# A nanobody against an Asgard LexA-type domain

The target is a LexA repressor DNA-binding domain-containing protein from the Asgard group of archaea, possibly a single domain of a longer chain. The site is a patch of β-strand surface with an exposed phenylalanine, flanked by loops and helices.

Target sequence: MSTDLTDLQQRVLALVSKDSHRPSAITRVLVSRRFPCDQNQVNQALLELEKKGLVERFTAKTWVATSKGQSEVQGT

Starting nanobody (VHH): QLQLVESGGGLVQAGGSLRLSCTASGSTYDMGWFRQGPGKEREFVAVILKEGGPTYYVDSVKGRFTISRDNAKNTLYLQMNSLKSEDTAVYYCAAKIRSDLALVYWGKGTRVTVSS

In silico complex, binder last:
């Protein structure tokens, strides 16, 4: 459930579900929206989301939301 | 070893359309299109997850490109409309044969040139 996600994880999932698929792009968007983070924190959030089955890695640098991840974003 | 063969590239005027195809030698899981323009790194264009799964596009192609697949033919498609000069690249088919991260297979690429 979304109640088990940190603020960073929720924001990363929302971006990966729509328009940001590289960790560097996700970091840039979050910082531009005044959410302080760095790429290492984004990478750790992606790994935790992956463990929960909410995202998957197509390549080393390309992340996408799974169907479960899309449902999680839509259910909030 | 999975083999991927792209076709459908060519020279096209800006505003035109092309349809790329990629035939896989066997069953696949997630599939996608990537491209590499002159002097640039290979970039994500579109991904279609396993049967019935979601699709994703890089922002610069949303509304212009459509990814689809025909699993009976082991074939991935990219319909490219309203082509722009910045779409000029070698387009690569990519596929996974299972859900884990271990291995992504790549085609040799098909060249798309968009002239103004």
């Amino acid at each position: 459930m979304s109640t088990d996600l940190t603020d960073l994880q929720q924001r990363v999932l929302a971006l990966v579900s729509k328009d940001s698929h590289r960790p560097s792009a996700i970091t840039r968007v979050l910082v531009s929206r005044r959410f302080p983070c760095d790429q290492n924190q984004v990478n750790q959030a992606l790994l935790e989301l992956e463990k929960k089955g909410l995202v998957e890695r197509f390549t080393a640098k390309t992340w996408v939301a799974t169907s479960k991840g899309q449902s999680e974003v839509q259910g909030t | 070893q999975l083999q991927l063969v792209e076709s459908g590239g060519g020279l096209v005027q800006a505003g035109g359309s092309l349809r790329l195809s990629c035939t896989a030698s066997g069953s696949t899981y997630d599939m996608g299109w990537f491209r590499q323009g002159p002097g640039k790194e290979r970039e994500f264009v579109a991904v279609i997850l396993k049967e019935g799964g979601p699709t994703y596009y890089v922002d610069s192609v949303k509304g212009r490109f459509t990814i689809s697949r025909d699993n009976a033919k082991n074939t991935l498609y990219l319909q490219m409309n309203s082509l722009k000069s910045e779409d000029t690249a070698v387009y690569y088919c990519a596929a996974k044969i299972r859900s884990d991260l271990a291995l992504v297979y790549w085609g040799k690429g098909t060249r798309v040139t968009v002239s103004s």

Residues are numbered sequentially along each chain, without an antibody numbering scheme. All structures and effects on binding are computed rather than measured, and may be mistaken.

In the starting model, the binder's D30, F34, V47, A94, K96 and V104 gather around F58 on a target strand. Nearby, binder F44 and Y56 meet the target's loop residue H21, and binder P54 rests on target T66. Each step is compared with the reference, the best design so far, which at first is the starting nanobody.

## CDR3 and the framework face

Step 1 makes the substitution D100→P in the binder's CDR3, and predicted affinity is lower. The aspartate has no lasting contact with the target, and the proline variant cannot be placed reliably. Proline restricts the backbone and may alter the loop, but the contacts offer no explanation.

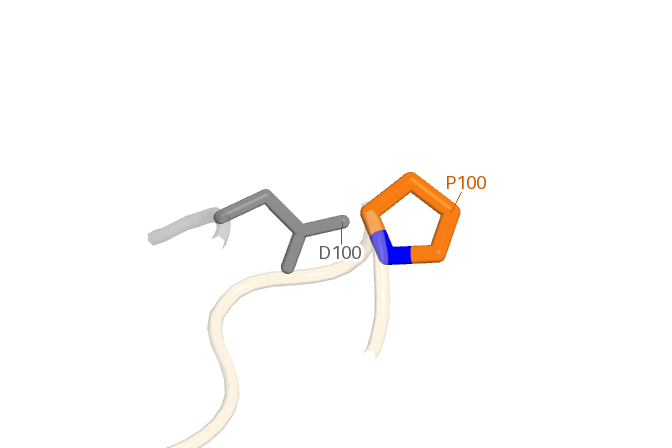
D100→P laid onto the earlier pose, with the old side chain gray and the new one orange; target residues, blue in other close-ups, are too distant to draw. The close-ups each come from a single predicted structure, whose polar contacts are dashed; the text follows the consensus of the predictions, so the two can differ.

With Y56→W, just after CDR2, step 2 gives a much lower predicted affinity. The tyrosine lies against target S17, H21, V64 and A65, and hydrogen-bonds to Q70 and the backbone of A65. With tryptophan, no dependable binding mode emerges. Its larger ring lacks the hydroxyl and probably cannot reproduce this combination of fit and polar bonding.

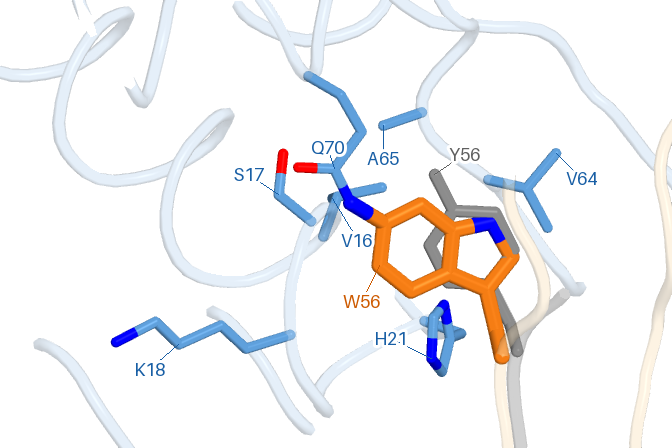
Y56→W among target S17, H21, V64, A65 and Q70.

Step 3 pairs V47→A in the framework with L101→I in CDR3; predicted affinity is lower. In the reference, the valine touches target F58 and the leucine target R57, while the variant's placement is uncertain. Alanine may leave a gap, and isoleucine branches closer to the backbone, but their effects cannot be separated.

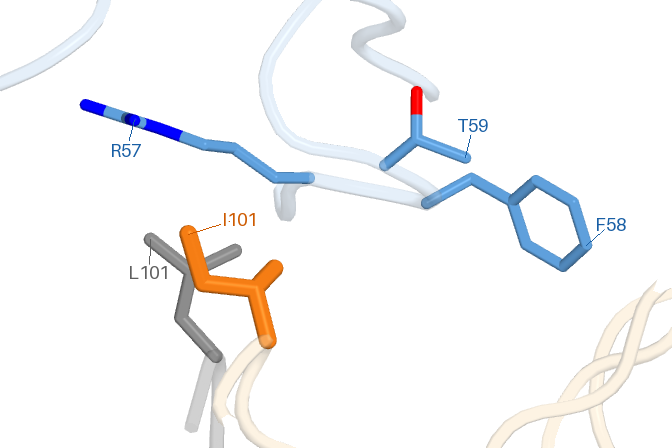
L101→I beside target R57, F58 and T59.

Step 4 tries V47→Y alone, and predicted affinity is far lower. A compact side chain against target F58 becomes a large ring, and the model finds no convincing complex. Together with the alanine variant, this suggests a space about the size of valine.

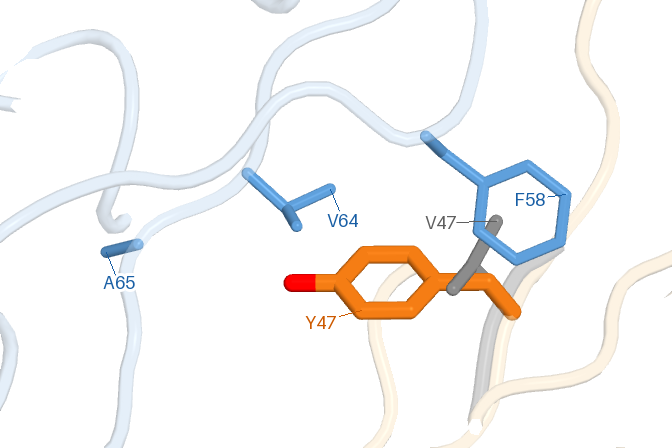
V47→Y laid onto the earlier pose, with target F58, V64 and A65.

G32→F and Y56→R, combined in step 5, leave predicted affinity much lower. Binder G32, just after CDR1, only grazes target F58, and a phenylalanine there could occupy room the target's ring needs. Arginine, meanwhile, removes the aromatic side chain that bonds to target A65 and Q70. Either could account for the lack of a reliable pose.

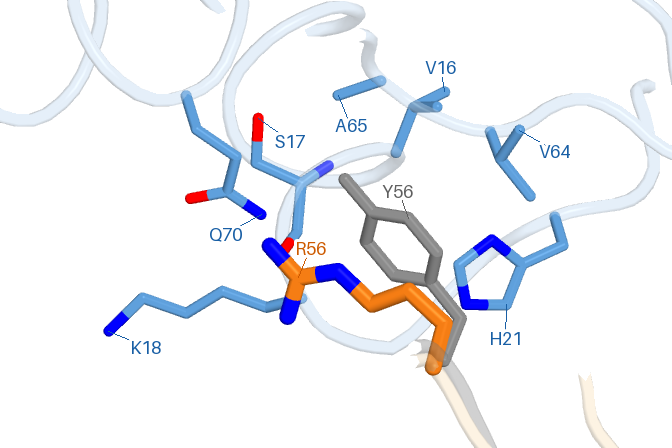
Y56→R laid onto the earlier pose, near target S17, H21, V64, A65 and Q70.

## The edge of the target strand

Step 6 introduces P54→Y in CDR2 and K96→Y in CDR3, for a far lower predicted affinity. The proline rests on target T66, while the lysine lies along target F58 and hydrogen-bonds to the backbone of R57. How the double variant would dock is unclear, and neither tyrosine can be blamed individually.

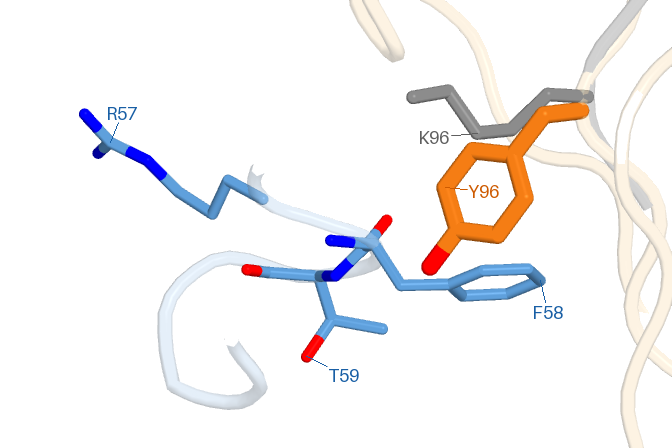
K96→Y laid onto the earlier pose, beside target R57, F58 and T59.

In step 7 the only substitution is K96→R, and predicted affinity is much lower. The positive charge is kept, yet the complex is no longer well defined. Lysine's slim chain and small ammonium group may fit between target F58 and the R57 backbone in a way the broad guanidinium group cannot.

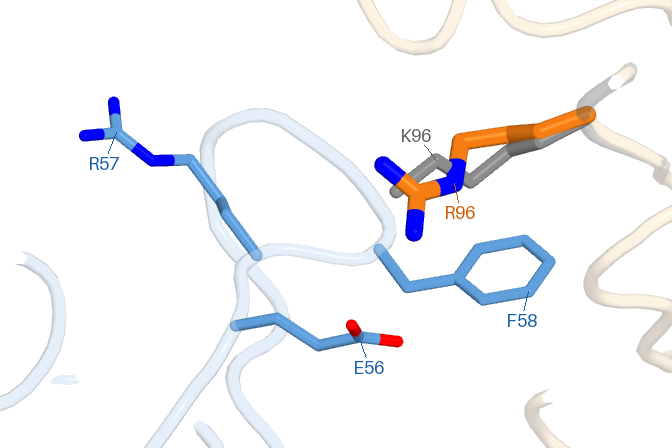
K96→R laid onto the earlier pose, with target E56, R57 and F58.

Step 8 reverses a charge in CDR1 with D30→K. Predicted affinity is far lower. The aspartate touches target F58 and sits near the like charge of target E56, so a lysine might seem complementary, but the variant has no trustworthy pose. The length of the side chain may matter more here than an opposite charge.

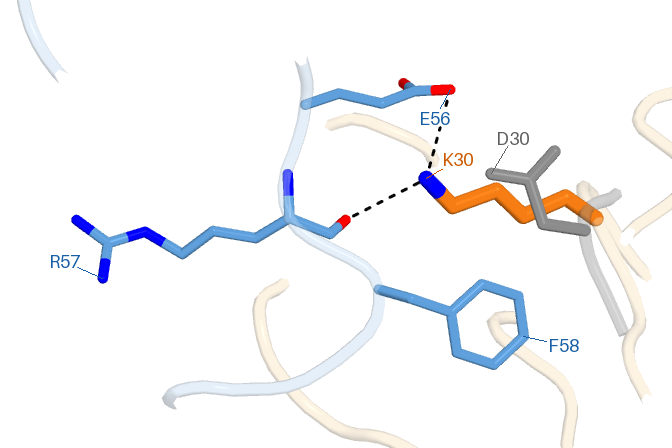
D30→K next to target E56, R57 and F58.

## CDR2 and the neighboring helix

Step 9 places P54→L in CDR2, and predicted affinity is much higher. Where proline touches the target's loop residue T66, leucine reaches S67 and Q70 in the following helix. Its flexible, branched side chain plausibly fits this surface better, and the loop is freed of proline's constraint.

The rest of the interface shifts too. Binder E41 gains a salt bridge with target K61, binder F34 moves from target T59 to T62, and binder L49 trades target E56 and V64 for T66. This variant becomes the reference.

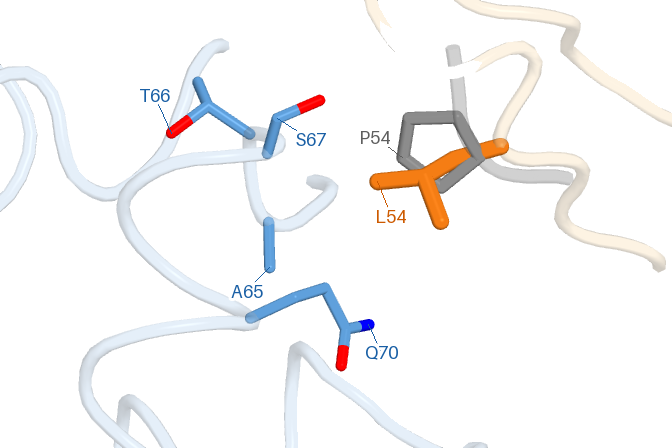
P54→L with target A65, T66, S67 and Q70.

D30→S and E51→D together give a higher predicted affinity in step 10. Serine keeps the contact with target F58 and replaces a likely repulsion from target E56 with a hydrogen bond. In CDR2, E51 bonds to target S67 through backbone, whereas the shorter D51 nestles against that serine and bonds to both its side chain and its backbone.

Nearby, binder L49 returns from target T66 to V64, and binder L54 exchanges target Q70 for T66. Either substitution could contribute, and both are carried forward.

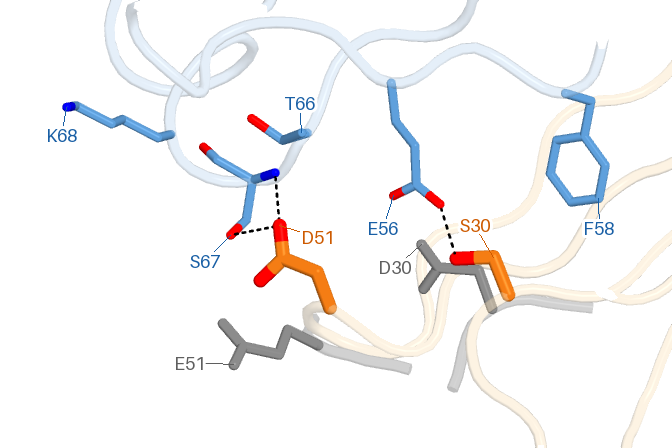
E51→D and D30→S with target E56, F58, T66, S67 and K68.

Step 11 combines S30→R with Y56→I, and predicted affinity is far lower. The variant, which cannot be docked with confidence, gives up the serine that bonds to target E56 and the tyrosine that bonds to target A65 and Q70. Isoleucine has no polar side-chain group and arginine may be too long, so both are suspect.

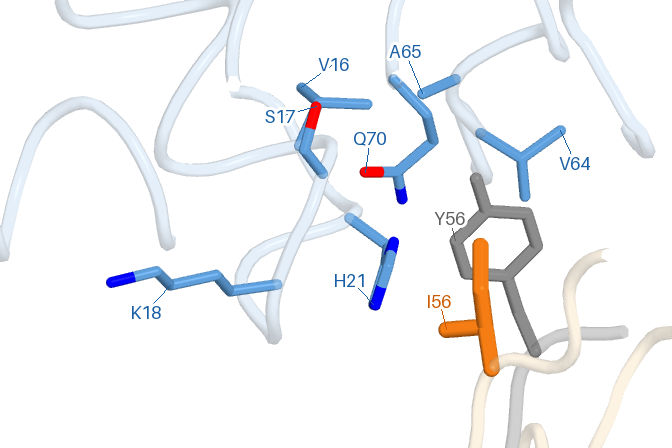
Y56→I among target S17, H21, V64, A65 and Q70.

## The loops facing target E56 and S67

After S99→G in CDR3, step 12, predicted affinity is essentially unchanged. Serine only brushes target E56 and glycine makes no persistent contact, so this side chain appears to contribute little. The reference keeps S99.

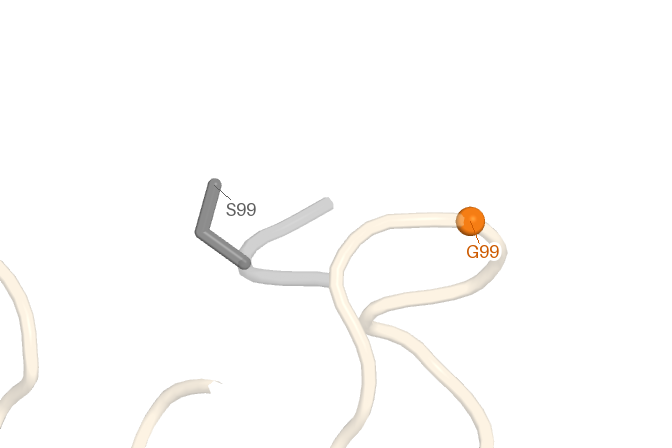
S99→G, with the old binder laid onto the new pose and no target residue near enough to draw.

Step 13 makes I97→E and D100→P in CDR3, and predicted affinity is higher. Position 97 has no stable target contact before or after. Proline, unlike the aspartate, settles against target E56, while binder F34 regains target T59 and binder L101 reaches E50 on a target helix.

The proline may hold the loop in a useful shape, but alone it lowers predicted affinity in step 1. Any benefit therefore seems to depend on E97 or on the substitutions adopted since then. The pair enters the reference.

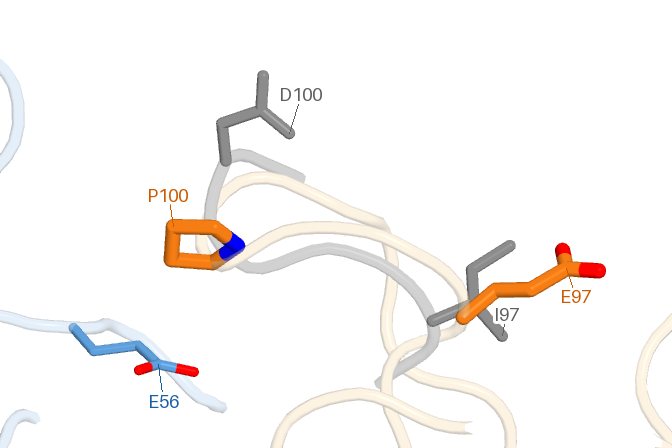
D100→P and I97→E with target E56.

D51→S and the reversion P100→D make up step 14, where predicted affinity is much lower. Serine scarcely reaches target S67 and loses the aspartate's hydrogen bonds. Position 100 lets go of target E56, and the contacts of binder F34 with target T59 and binder L101 with target E50 disappear. With losses at both sites, the cost cannot be apportioned.

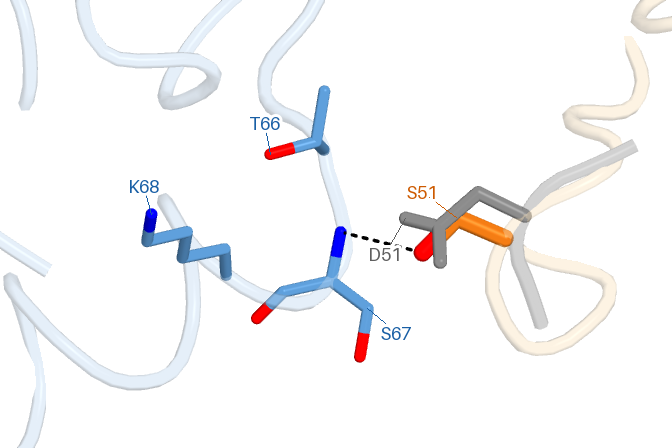
D51→S beside target T66, S67 and K68.

Step 15 restores a starting residue with S30→D; predicted affinity is far lower. Contact with target F58 survives, but the hydrogen bond to target E56 gives way to neighboring negative charges. Binder V47, P100 and L101 also part from target V64, E56 and E50, respectively. This step isolates the value of serine over aspartate, and suggests that a local repulsion can unsettle CDR3 as well.

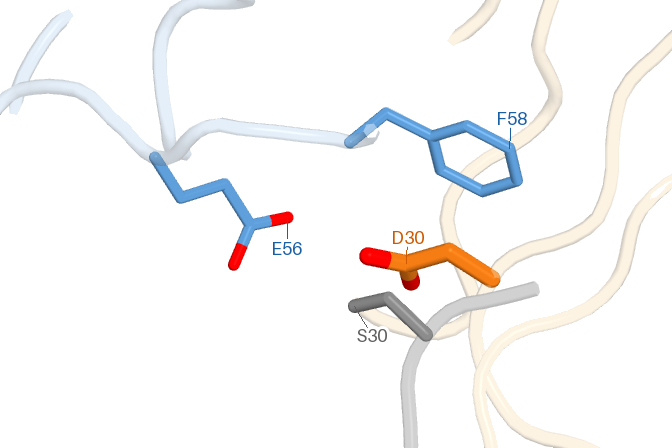
S30→D with target E56 and F58.

For L54→R with P100→L, in step 16, predicted affinity is much lower. Arginine touches target Q70 in place of T66 and S67, while the new leucine at 100 still meets target E56. Poorer packing at the start of the helix or a looser CDR3 could be responsible.

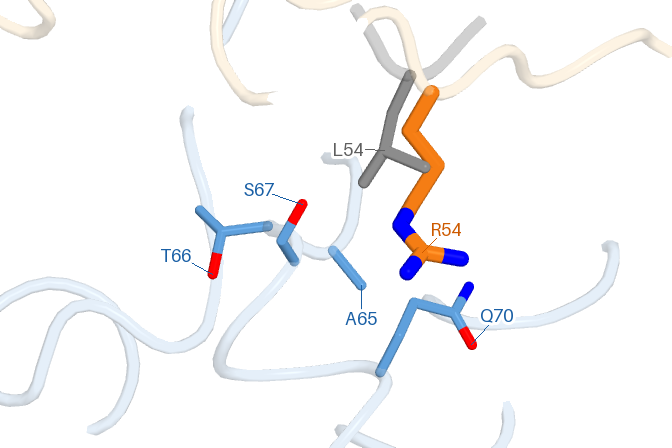
L54→R near target A65, T66, S67 and Q70.

Step 17 joins S30→K to V104→M in CDR3, and predicted affinity is far lower. The lysine forms a salt bridge with target E56 and bonds to the R57 backbone, both substituted positions still touch target F58, and binder Y56 regains target S17.

Elsewhere, however, binder F34 loses target T62, binder V47 loses target V64, and binder D51 loses its bond to the backbone of target S67. The new salt bridge may come at the price of the wider fit. That reading agrees with step 8, although methionine may share the blame.

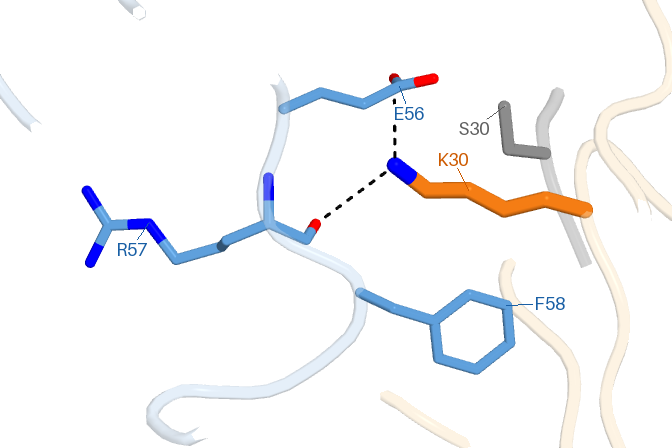
S30→K beside target E56, R57 and F58.

## The hollow around target F58

L49→W, in CDR2, gives a much lower predicted affinity in step 18. Leucine spans target F58 and V64, a hydrophobic surface suited to an aliphatic side chain. The tryptophan variant has no well-defined position on the target, perhaps because its rigid ring system is too large for the space.

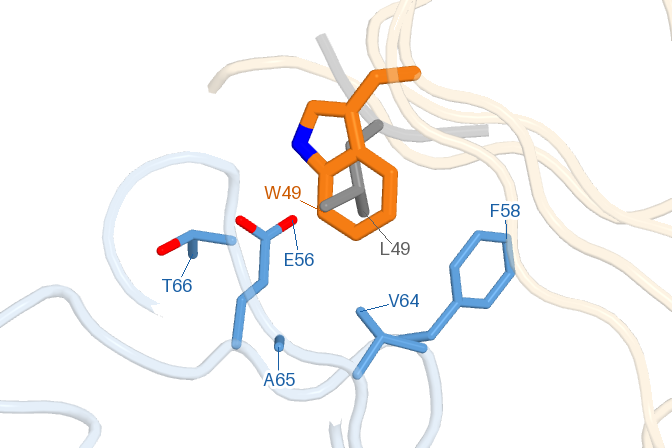
L49→W with target E56, F58, V64, A65 and T66.

Step 19 makes G32→I, and predicted affinity is far lower. Glycine makes only glancing contact with target F58, yet with isoleucine no credible complex is found. As the phenylalanine variant in step 5 also suggests, the absence of a side chain probably leaves room for the target's ring.

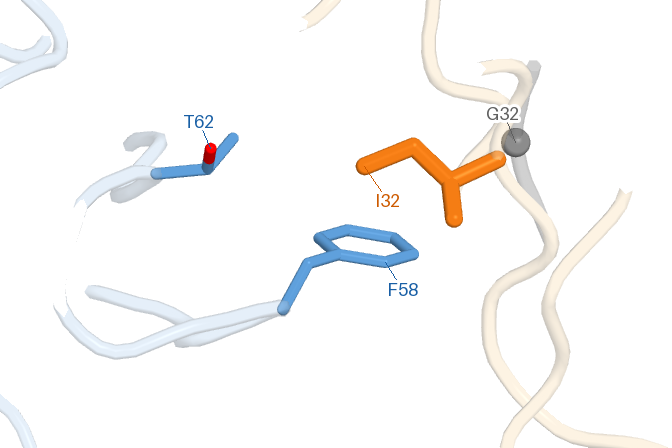
G32→I laid onto the earlier pose, with target F58 and T62.

## The interface as a whole

The best design is the one from step 13. It carries D30→S, E51→D, P54→L, I97→E and D100→P, its modelled interface is confident, and its predicted affinity is much higher than that of the starting nanobody.

Final sequence: QLQLVESGGGLVQAGGSLRLSCTASGSTYSMGWFRQGPGKEREFVAVILKDGGLTYYVDSVKGRFTISRDNAKNTLYLQMNSLKSEDTAVYYCAAKERSPLALVYWGKGTRVTVSS

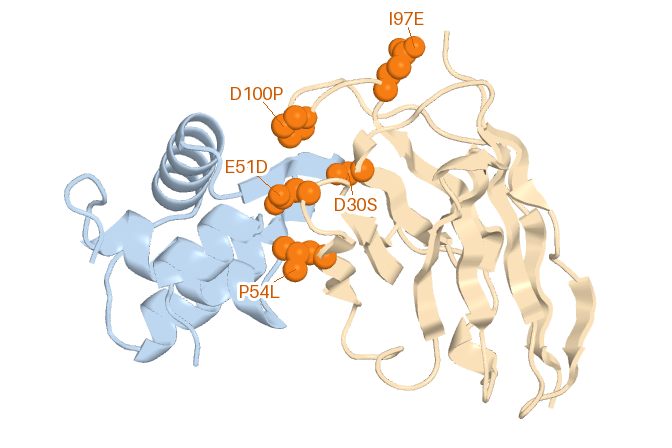
The final complex, with the target pale blue, the binder pale orange and the side chains that differ from the start as orange spheres.

The predictions favor a snug, largely hydrophobic hollow for target F58, lined by binder F34, V47, L49 and V104 and apparently kept open by G32. Beside target E56, they favor a small, neutral hydrogen-bonding residue at binder position 30 and a lysine at 96, which in the final model forms a salt bridge with that glutamate and bonds to the backbone of target R57. Binder P100 is favored only in the later setting, alongside E97.

Toward the target's helix at S67 and Q70, the preferred binder residues are aspartate at 51 for hydrogen bonding, leucine at 54 for packing, and tyrosine at 56 for both. The predictions argue against added bulk at binder positions 32, 47 and 49, against replacing Y56 or K96, and against an acidic or long basic side chain at 30, even one that can form a salt bridge.